# Tuning a minibinder against a bacterial lactoylglutathione lyase family enzyme

The target is a bacterial enzyme of the catechol 2,3-dioxygenase-like lactoylglutathione lyase family.

Target sequence: MDWKLEVLVIPVSDVDRAKEFYAGKLGFSLDTDFAPNEHFRVVQVTPPGSACSIVFGKGLPTGSQMKGCQFVVADIAAAADQLTGAGIEHSGMVHFADGAQTPGRDPQDADYGTFVFFDDPDGNTWSVQQGKR

Starting binder sequence: NREEEAHEEFQRIMKKIFDRMEREFRERIEEYQRRGGKGDDDGDVEEAYELLNMVMAWFYLANFSQFRRALKKHSQ

Predicted starting complex, target first:
């Protein structure tokens, strides 16, 4: 039986700011935005090409900022340029050598060897990894 | 367009259900408080509302998923 991760709920303190970040700046598809009263809101966005969606809102489960979630992209240099063009601070391209995070693209340009890290406005941390071209 | 109108109608229906669920839950909290749970259980009441919101979020998303599948039924 297949298990598919369908939804990732992340904590945010300002739903409109998060919506502008993910749907506006990053250009993720806005699937739904439902706010039946002043105490509850749910927003779902989907990254281009993803079967998994990101959910945030008001009154949703809270906790520590999300860490350790990762996108995979076909062109990480283009993804870094997209982040820069959207005014999103990020690490630049990095790779890991001798157990340390090292600036720059993977020297062998291996698939899955180059990363970019960025935070959303609430301090949730995302990794972007160079996949197959 | 028709998909946007359908989405708005879905949300209108969900709001009616959501308002009823929240009202019934609030009435039970107020009854609990009248029976001697008031004041001392402010943290418990807040936790109860957090749980309600989580249930309502999953309830909405589950129904939204079914709604989207219904819109795509002609592609099956």
């Amino acid at each position: 039986m297949d298990w598919k991760l369908e939804v990732l709920v992340i904590p945010v303190s300002d739903v409109d700011r998060a919506k502008e970040f993910y749907a506006g700046k990053l250009g993720f598809s806005l699937d739904t935005d439902f706010a039946p009263n002043e105490h509850f809101r749910v927003v779902q966005v989907t990254p281009p090409g993803s079967a998994c969606s990101i959910v945030f809102g008001k009154g949703l489960p809270t906790g520590s900022q999300m860490k350790g979630c990762q996108f995979v992209v076909a062109d990480i240099a283009a993804a870094a340029d997209q982040l820069t063009g959207a005014g999103i601070e990020h690490s630049g391209m990095v790779h890991f050598a001798d157990g340390a995070q090292t600036p720059g693209r993977d020297p062998q340009d291996a698939d899955y060897g180059t990363f970019v890290f960025f935070d959303d406005p609430d301090g949730n941390t995302w990794s972007v990894q160079q996949g197959k071209r | 367009n028709r998909e946007e109108e359908a989405h708005e109608e879905f949300q209108r229906i969900m709001k009616k259900i959501f308002d009823r669920m929240e009202r019934e839950f609030r009435e039970r909290i107020e009854e609990y408080q009248r029976r001697g749970g008031k004041g001392d259980d402010d943290g418990d009441v807040e936790e109860a509302y957090e749980l309600l919101n989580m249930v309502m979020a999953w309830f909405y998303l589950a129904n939204f998923s079914q709604f989207r599948r219904a819109l795509k039924k002609h592609s099956q």

All structures and binding outcomes here are computational predictions, not measurements.

## Around the target's F34 and V9

The predicted outcome of M14F/E50L is a large loss of binding relative to the starting binder, our initial working design. M14, on the binder's first helix, packs against the target's F34, while E50, on the second, grazes the target's G59. The mutant cannot be placed reliably on the target. A rigid ring may fit poorly where flexible methionine sits, but the two substitutions cannot be separated.

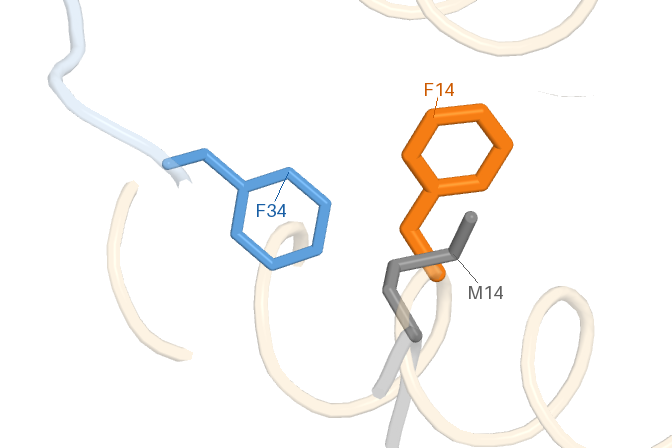
M14F beside the target's F34, with the old side chain in gray, the new one in orange and target residues in blue. Only one of the repeated predictions is pictured each time, with dashes for its possible hydrogen bonds; the text counts only contacts that most of the models share.

If G39E/W58R is tested, it should come out far behind the working design. The binder's G39 lies in a loop with no steady target contact, and its W58 rests on the target's V9. No dependable complex emerges. Arginine brings charge to a hydrophobic contact, and losing glycine could strain the loop, so either may be responsible.

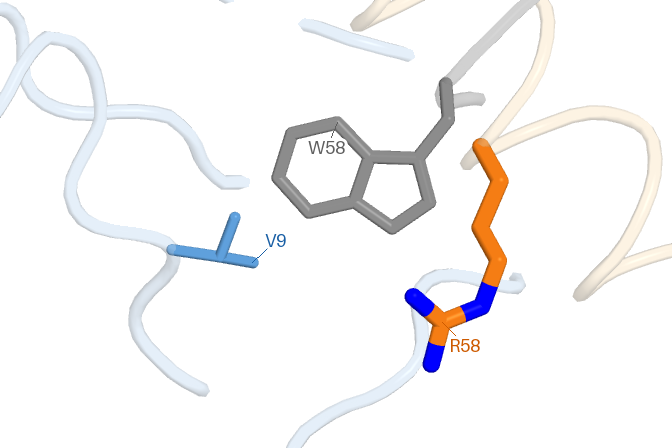
W58R next to the target's V9.

The complex formed with Q11L/G43E/M54A is predicted to be looser than with the working design. The binder's Q11 hydrogen-bonds to the target's T32 and D33 backbone and packs on F34; leucine can only pack, here against T32 and F34. Shortening M54 trades contact with the target's P61 for a brush with G59, while position 43 stays off the interface. The binder also shifts, gaining hydrogen bonds elsewhere but pulling its L61 away from the target's V42 and V55.

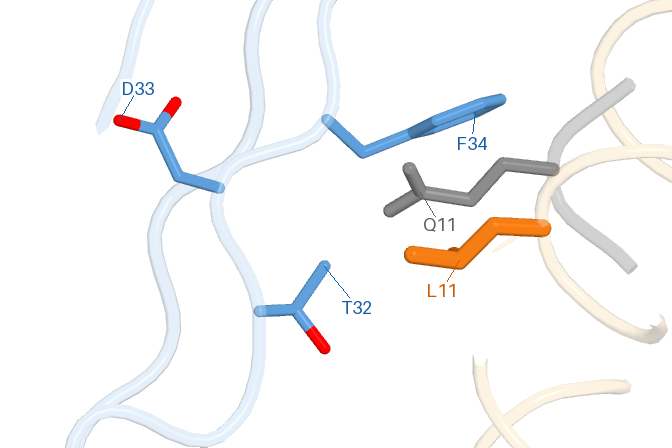
Q11L alongside the target's T32, D33 and F34.

Once Q11L/K15S/L61F is introduced, the modelled interaction weakens sharply. Besides removing the Q11 hydrogen bonds, this mutant shortens the binder's K15, which lies against the target's F34 and P36 and bonds to the P36 backbone. It also puts a ring where the binder's L61 meets the target's V42 and V55. Lost packing or crowding is plausible, but the predicted placement is too uncertain to tell.

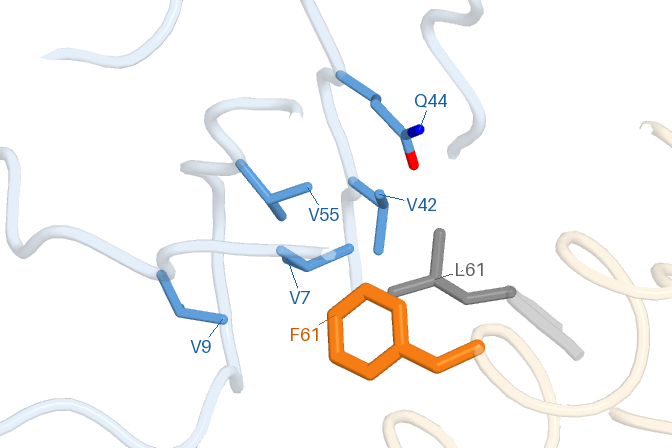
L61F among the target's V7, V9, V42, Q44 and V55.

## Around the target's H39, F40 and V42

The expected effect of Y49R/Y60F is that binding gets stronger. On the second helix, R49 reaches the target's H39, whereas tyrosine had no steady partner. F60 gives up the hydrogen bond to the target's T32 but keeps the ring against T32, F34 and V42, suggesting that the hydroxyl is dispensable.

Elsewhere, the binder's R69 gains a salt bridge to the target's E6 and its F64 picks up Q44, although some contacts with the target's N37, F40 and V42 lapse. Neither substitution can take sole credit, and both enter the working design.

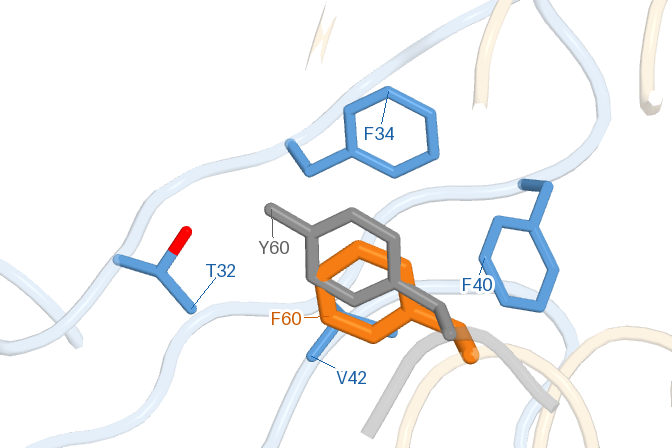
Y60F with the target's T32, F34, F40 and V42.

Against the target, F18D/N53Q is predicted to perform far worse than the working design. The binder's F18 nestles among the target's F34, P36 and F40, and its N53 touches G59. The mutant has no trustworthy bound position. A small, charged aspartate is a poor substitute for a ring in nonpolar surroundings, making F18D the likelier cause, though it is not tested alone.

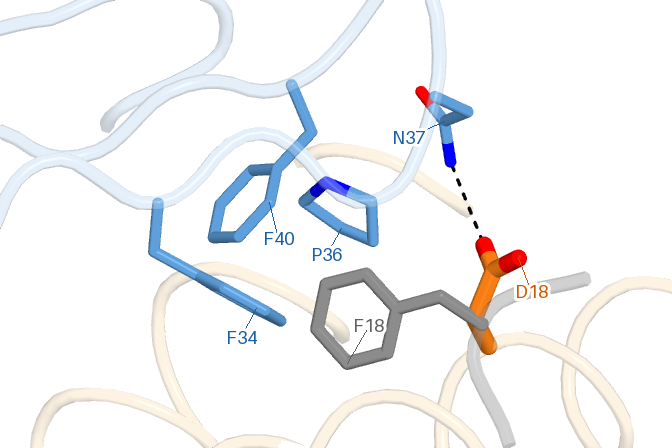
F18D near the target's F34, P36, N37 and F40.

The computed outcome of R26Q/F59L is no real change in binding. Neither binder position, one on each helix, touches the target steadily before or after, which probably explains why removing a charge and a ring matters so little. The working design stays as it is.

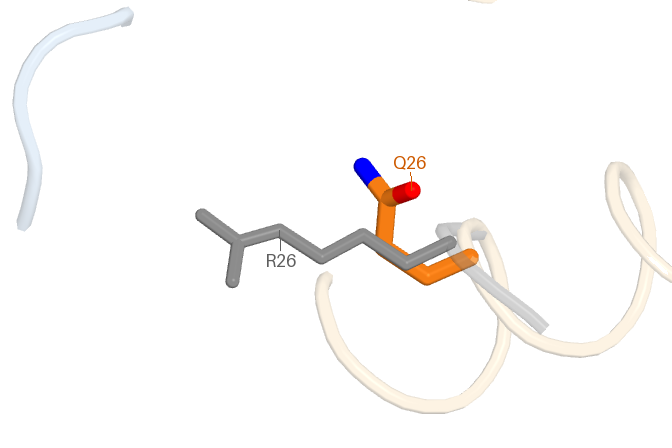
R26Q, with no target residue close enough to be drawn.

If A57G/S65T is tested, it should fall behind the working design. The methyl group of the binder's A57 packs against the target's F40 and P61. Glycine only skims the target's F40 and L60, and the neighbouring binder residue M56 loses F40 too. T65 adds just a faint touch on the target's E6. Even a methyl may be useful filling here, and glycine also tends to destabilize helices.

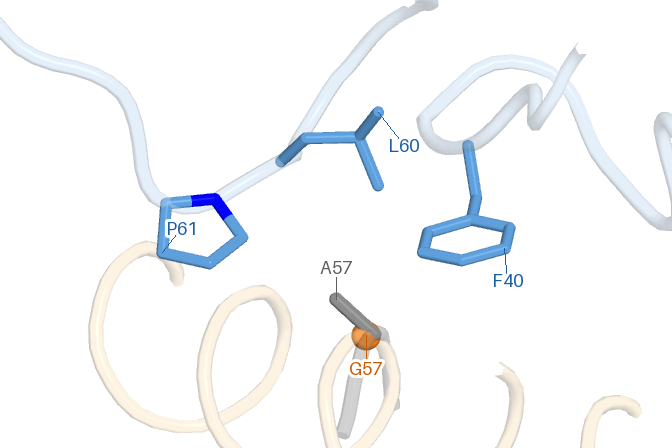
A57G beside the target's F40, L60 and P61.

## Along the target's D31 to P36

The complex bearing Q11M/K15L/F60L is expected to be much looser than that of the working design. Methionine and leucine remove the polar groups of the binder's Q11 and K15, and L60 lacks the broad ring that covers the target's T32, F34 and V42. No convincing arrangement is found, so the cause is unclear, but greater hydrophobicity alone does not seem to suffice.

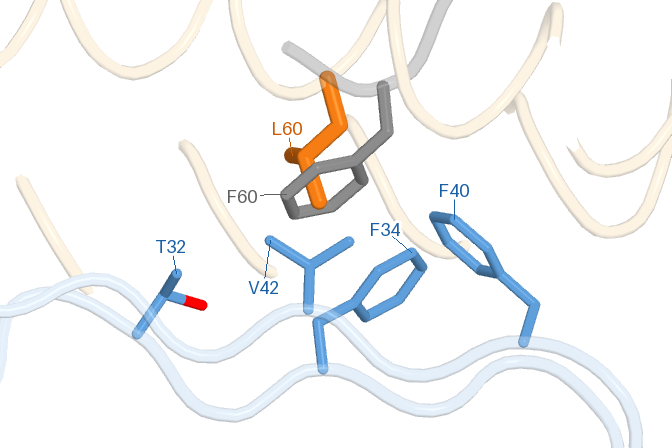
F60L with the target's T32, F34, F40 and V42.

With M54L/F64Y introduced, the predicted interaction weakens. The binder's L54 keeps methionine's contact with the target's P61. Y64 preserves the ring's packing on the target's D31, T32 and Q44 and adds a hydrogen bond to the D31 backbone. On the first helix, however, H7 loses its bond to the target's T32, and Q11 its bond to the D33 backbone. A new hydrogen bond may not pay off if its neighbours must readjust.

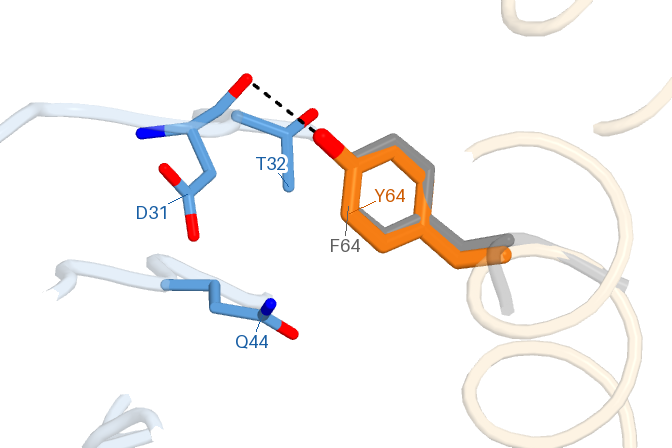
F64Y against the target's D31, T32 and Q44.

The effect of K15Y/F18N/F64L is predicted to be much weaker binding. Both binder residues covering the target's P36 change, K15 to a bulky ring and F18 to a small amide, while F64 loses the ring that lies over the target's D31, T32 and Q44. The model cannot settle on a complex. As with F18D, a polar residue at 18 accompanies a large loss, consistent with a need for nonpolar bulk there.

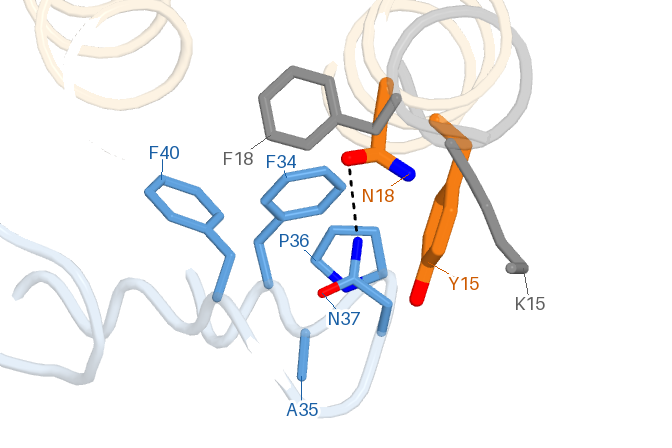
F18N and K15Y along the target's F34, A35, P36, N37 and F40.

The Q11P/K15R/R68N mutant is expected to perform far worse than the working design, and its bound position is unresolved. Proline removes the hydrogen bonds of the binder's Q11 and may kink the first helix. Arginine keeps the charge of K15 but changes its shape beside the target's F34 and P36. Neutral N68 cannot replace the salt bridge from R68 to the target's D31. Any of these could contribute.

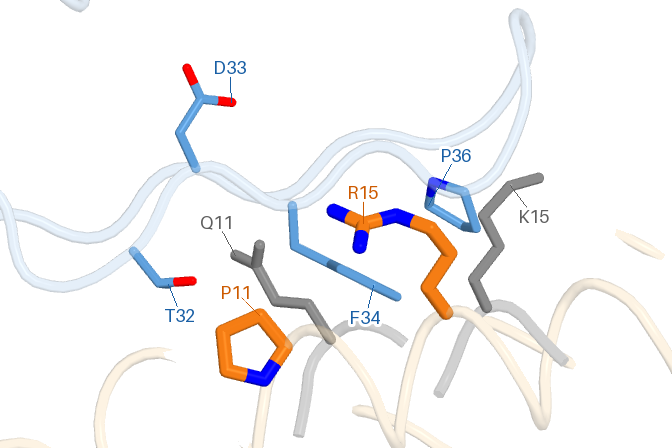
K15R and Q11P near the target's T32, D33, F34 and P36.

The predicted outcome of A6L/Q11L/R69K is a gain in binding. The binder's L11 keeps the packing on the target's F34 without glutamine's hydrogen bonds, K69 maintains the salt bridge to the target's E6, and position 6 still has no steady contact. Leucine may suit the aromatic neighbour, but the contacts do not explain the gain. Q11L also appears in two earlier losing mutants, so its companions or background evidently matter. All three substitutions are carried forward.

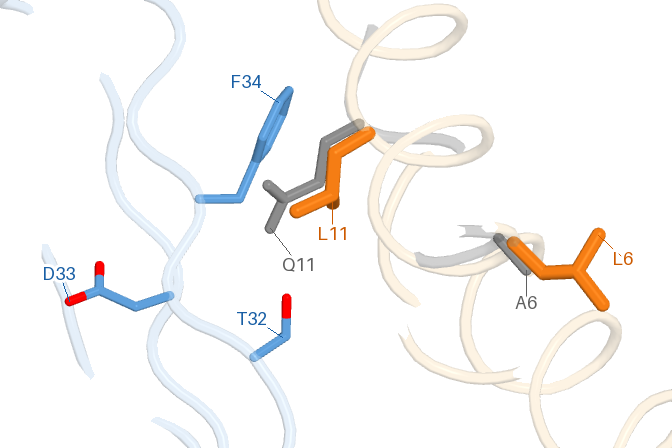
Q11L and A6L, with the target's T32, D33 and F34.

## Flanking contacts at the target's P61, D31 and P36

If M54A/M56Q is tested, it should come out ahead of the working design. By now the binder's M54 only brushes the target's G59 and P61, and alanine does likewise. Q56 packs on the target's F40 as methionine did, and the binder's E22 gains packing on the target's N37. Perhaps these positions need little hydrophobic bulk, although M54A was also part of an earlier loss. Both substitutions join the working design.

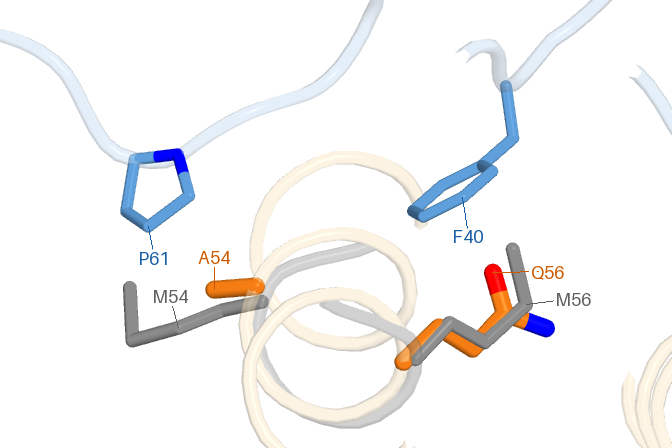
M56Q and M54A near the target's F40 and P61.

The complex with R35K/R68K is predicted to be no tighter or looser than before. Binder position 35 remains off the interface. R68 packs against the target's D31 and forms a salt bridge with it, whereas lysine barely reaches D31 and Q44. The bridge therefore seems dispensable, at least with a positive charge still nearby. Neither substitution is kept.

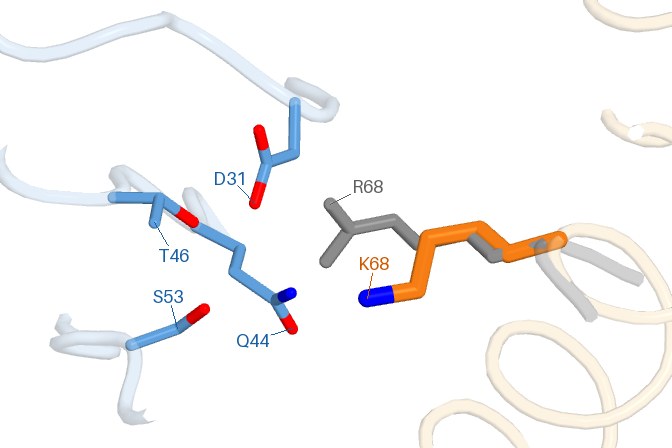
R68K among the target's D31, Q44, T46 and S53.

Once K15G/D19N/W58Y is introduced, the modelled interaction weakens. Without lysine's long side chain, binder position 15 only grazes the target's F34 and P36. N19 remains marginal at P36, and Y58 packs on the target's P61, as tryptophan now does. The binder's E22 and L61 also lose packing on the target's N37 and V55, respectively. Glycine is a plausible cause, since it removes packing and may loosen the helix, but it is not isolated.

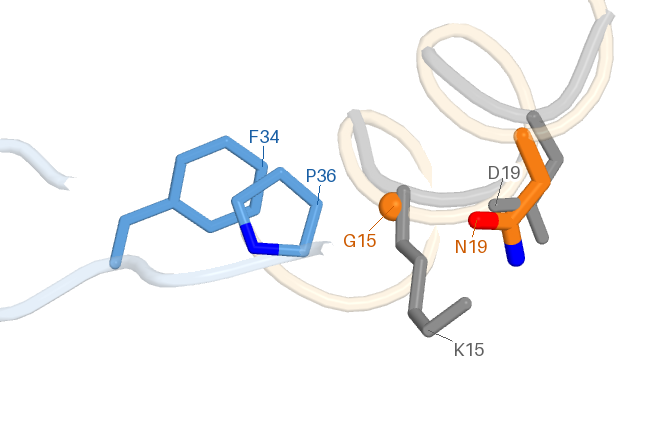
K15G and D19N beside the target's F34 and P36.

## What the target wants from a binder

The best design overall carries A6L/Q11L/Y49R/M54A/M56Q/Y60F/R69K. It is predicted to bind far better than the starting binder, with a confidently modelled interface.

Final binder sequence: NREEELHEEFLRIMKKIFDRMEREFRERIEEYQRRGGKGDDDGDVEEARELLNAVQAWFFLANFSQFRKALKKHSQ

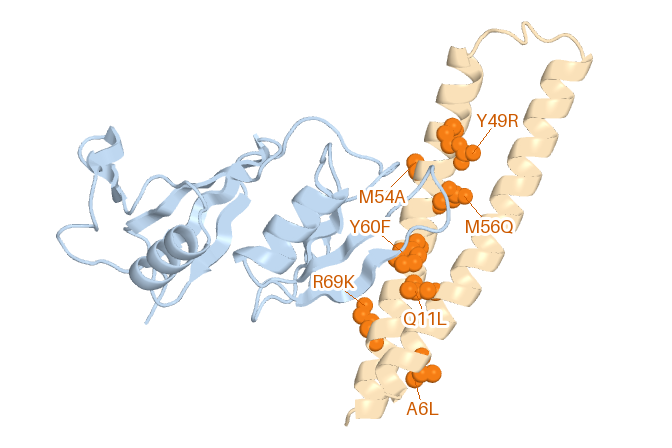
The final complex, with the target in pale blue, the binder in pale orange and side chains that differ from the start as orange spheres.

The predictions favor close nonpolar packing around the target's F34, P36 and F40. The binder's first helix supplies L11, M14, the long chain of K15 and the ring of F18. Its second helix places phenylalanines at 60 and 64 on either side of the target's T32, small A57 against F40 and P61, W58 on P61 and L61 on V55.

Around this core, the favored design has polar partners: binder H7 for the target's T32, E22 for N37, R49 for H39, and positive side chains at 68 and 69 near D31 and E6. Binder positions 54 and 56 can do without methionine.

Substitutions always come in groups here, so the cautions are inferences. The predictions argue against polar residues at binder position 18, arginine at 58, glycine or proline on the contacting helix faces, rings at 14 or 61, leucine at 60 or 64, and replacing K15. Overall, they favor preserving the fit of the core over adding hydrogen bonds.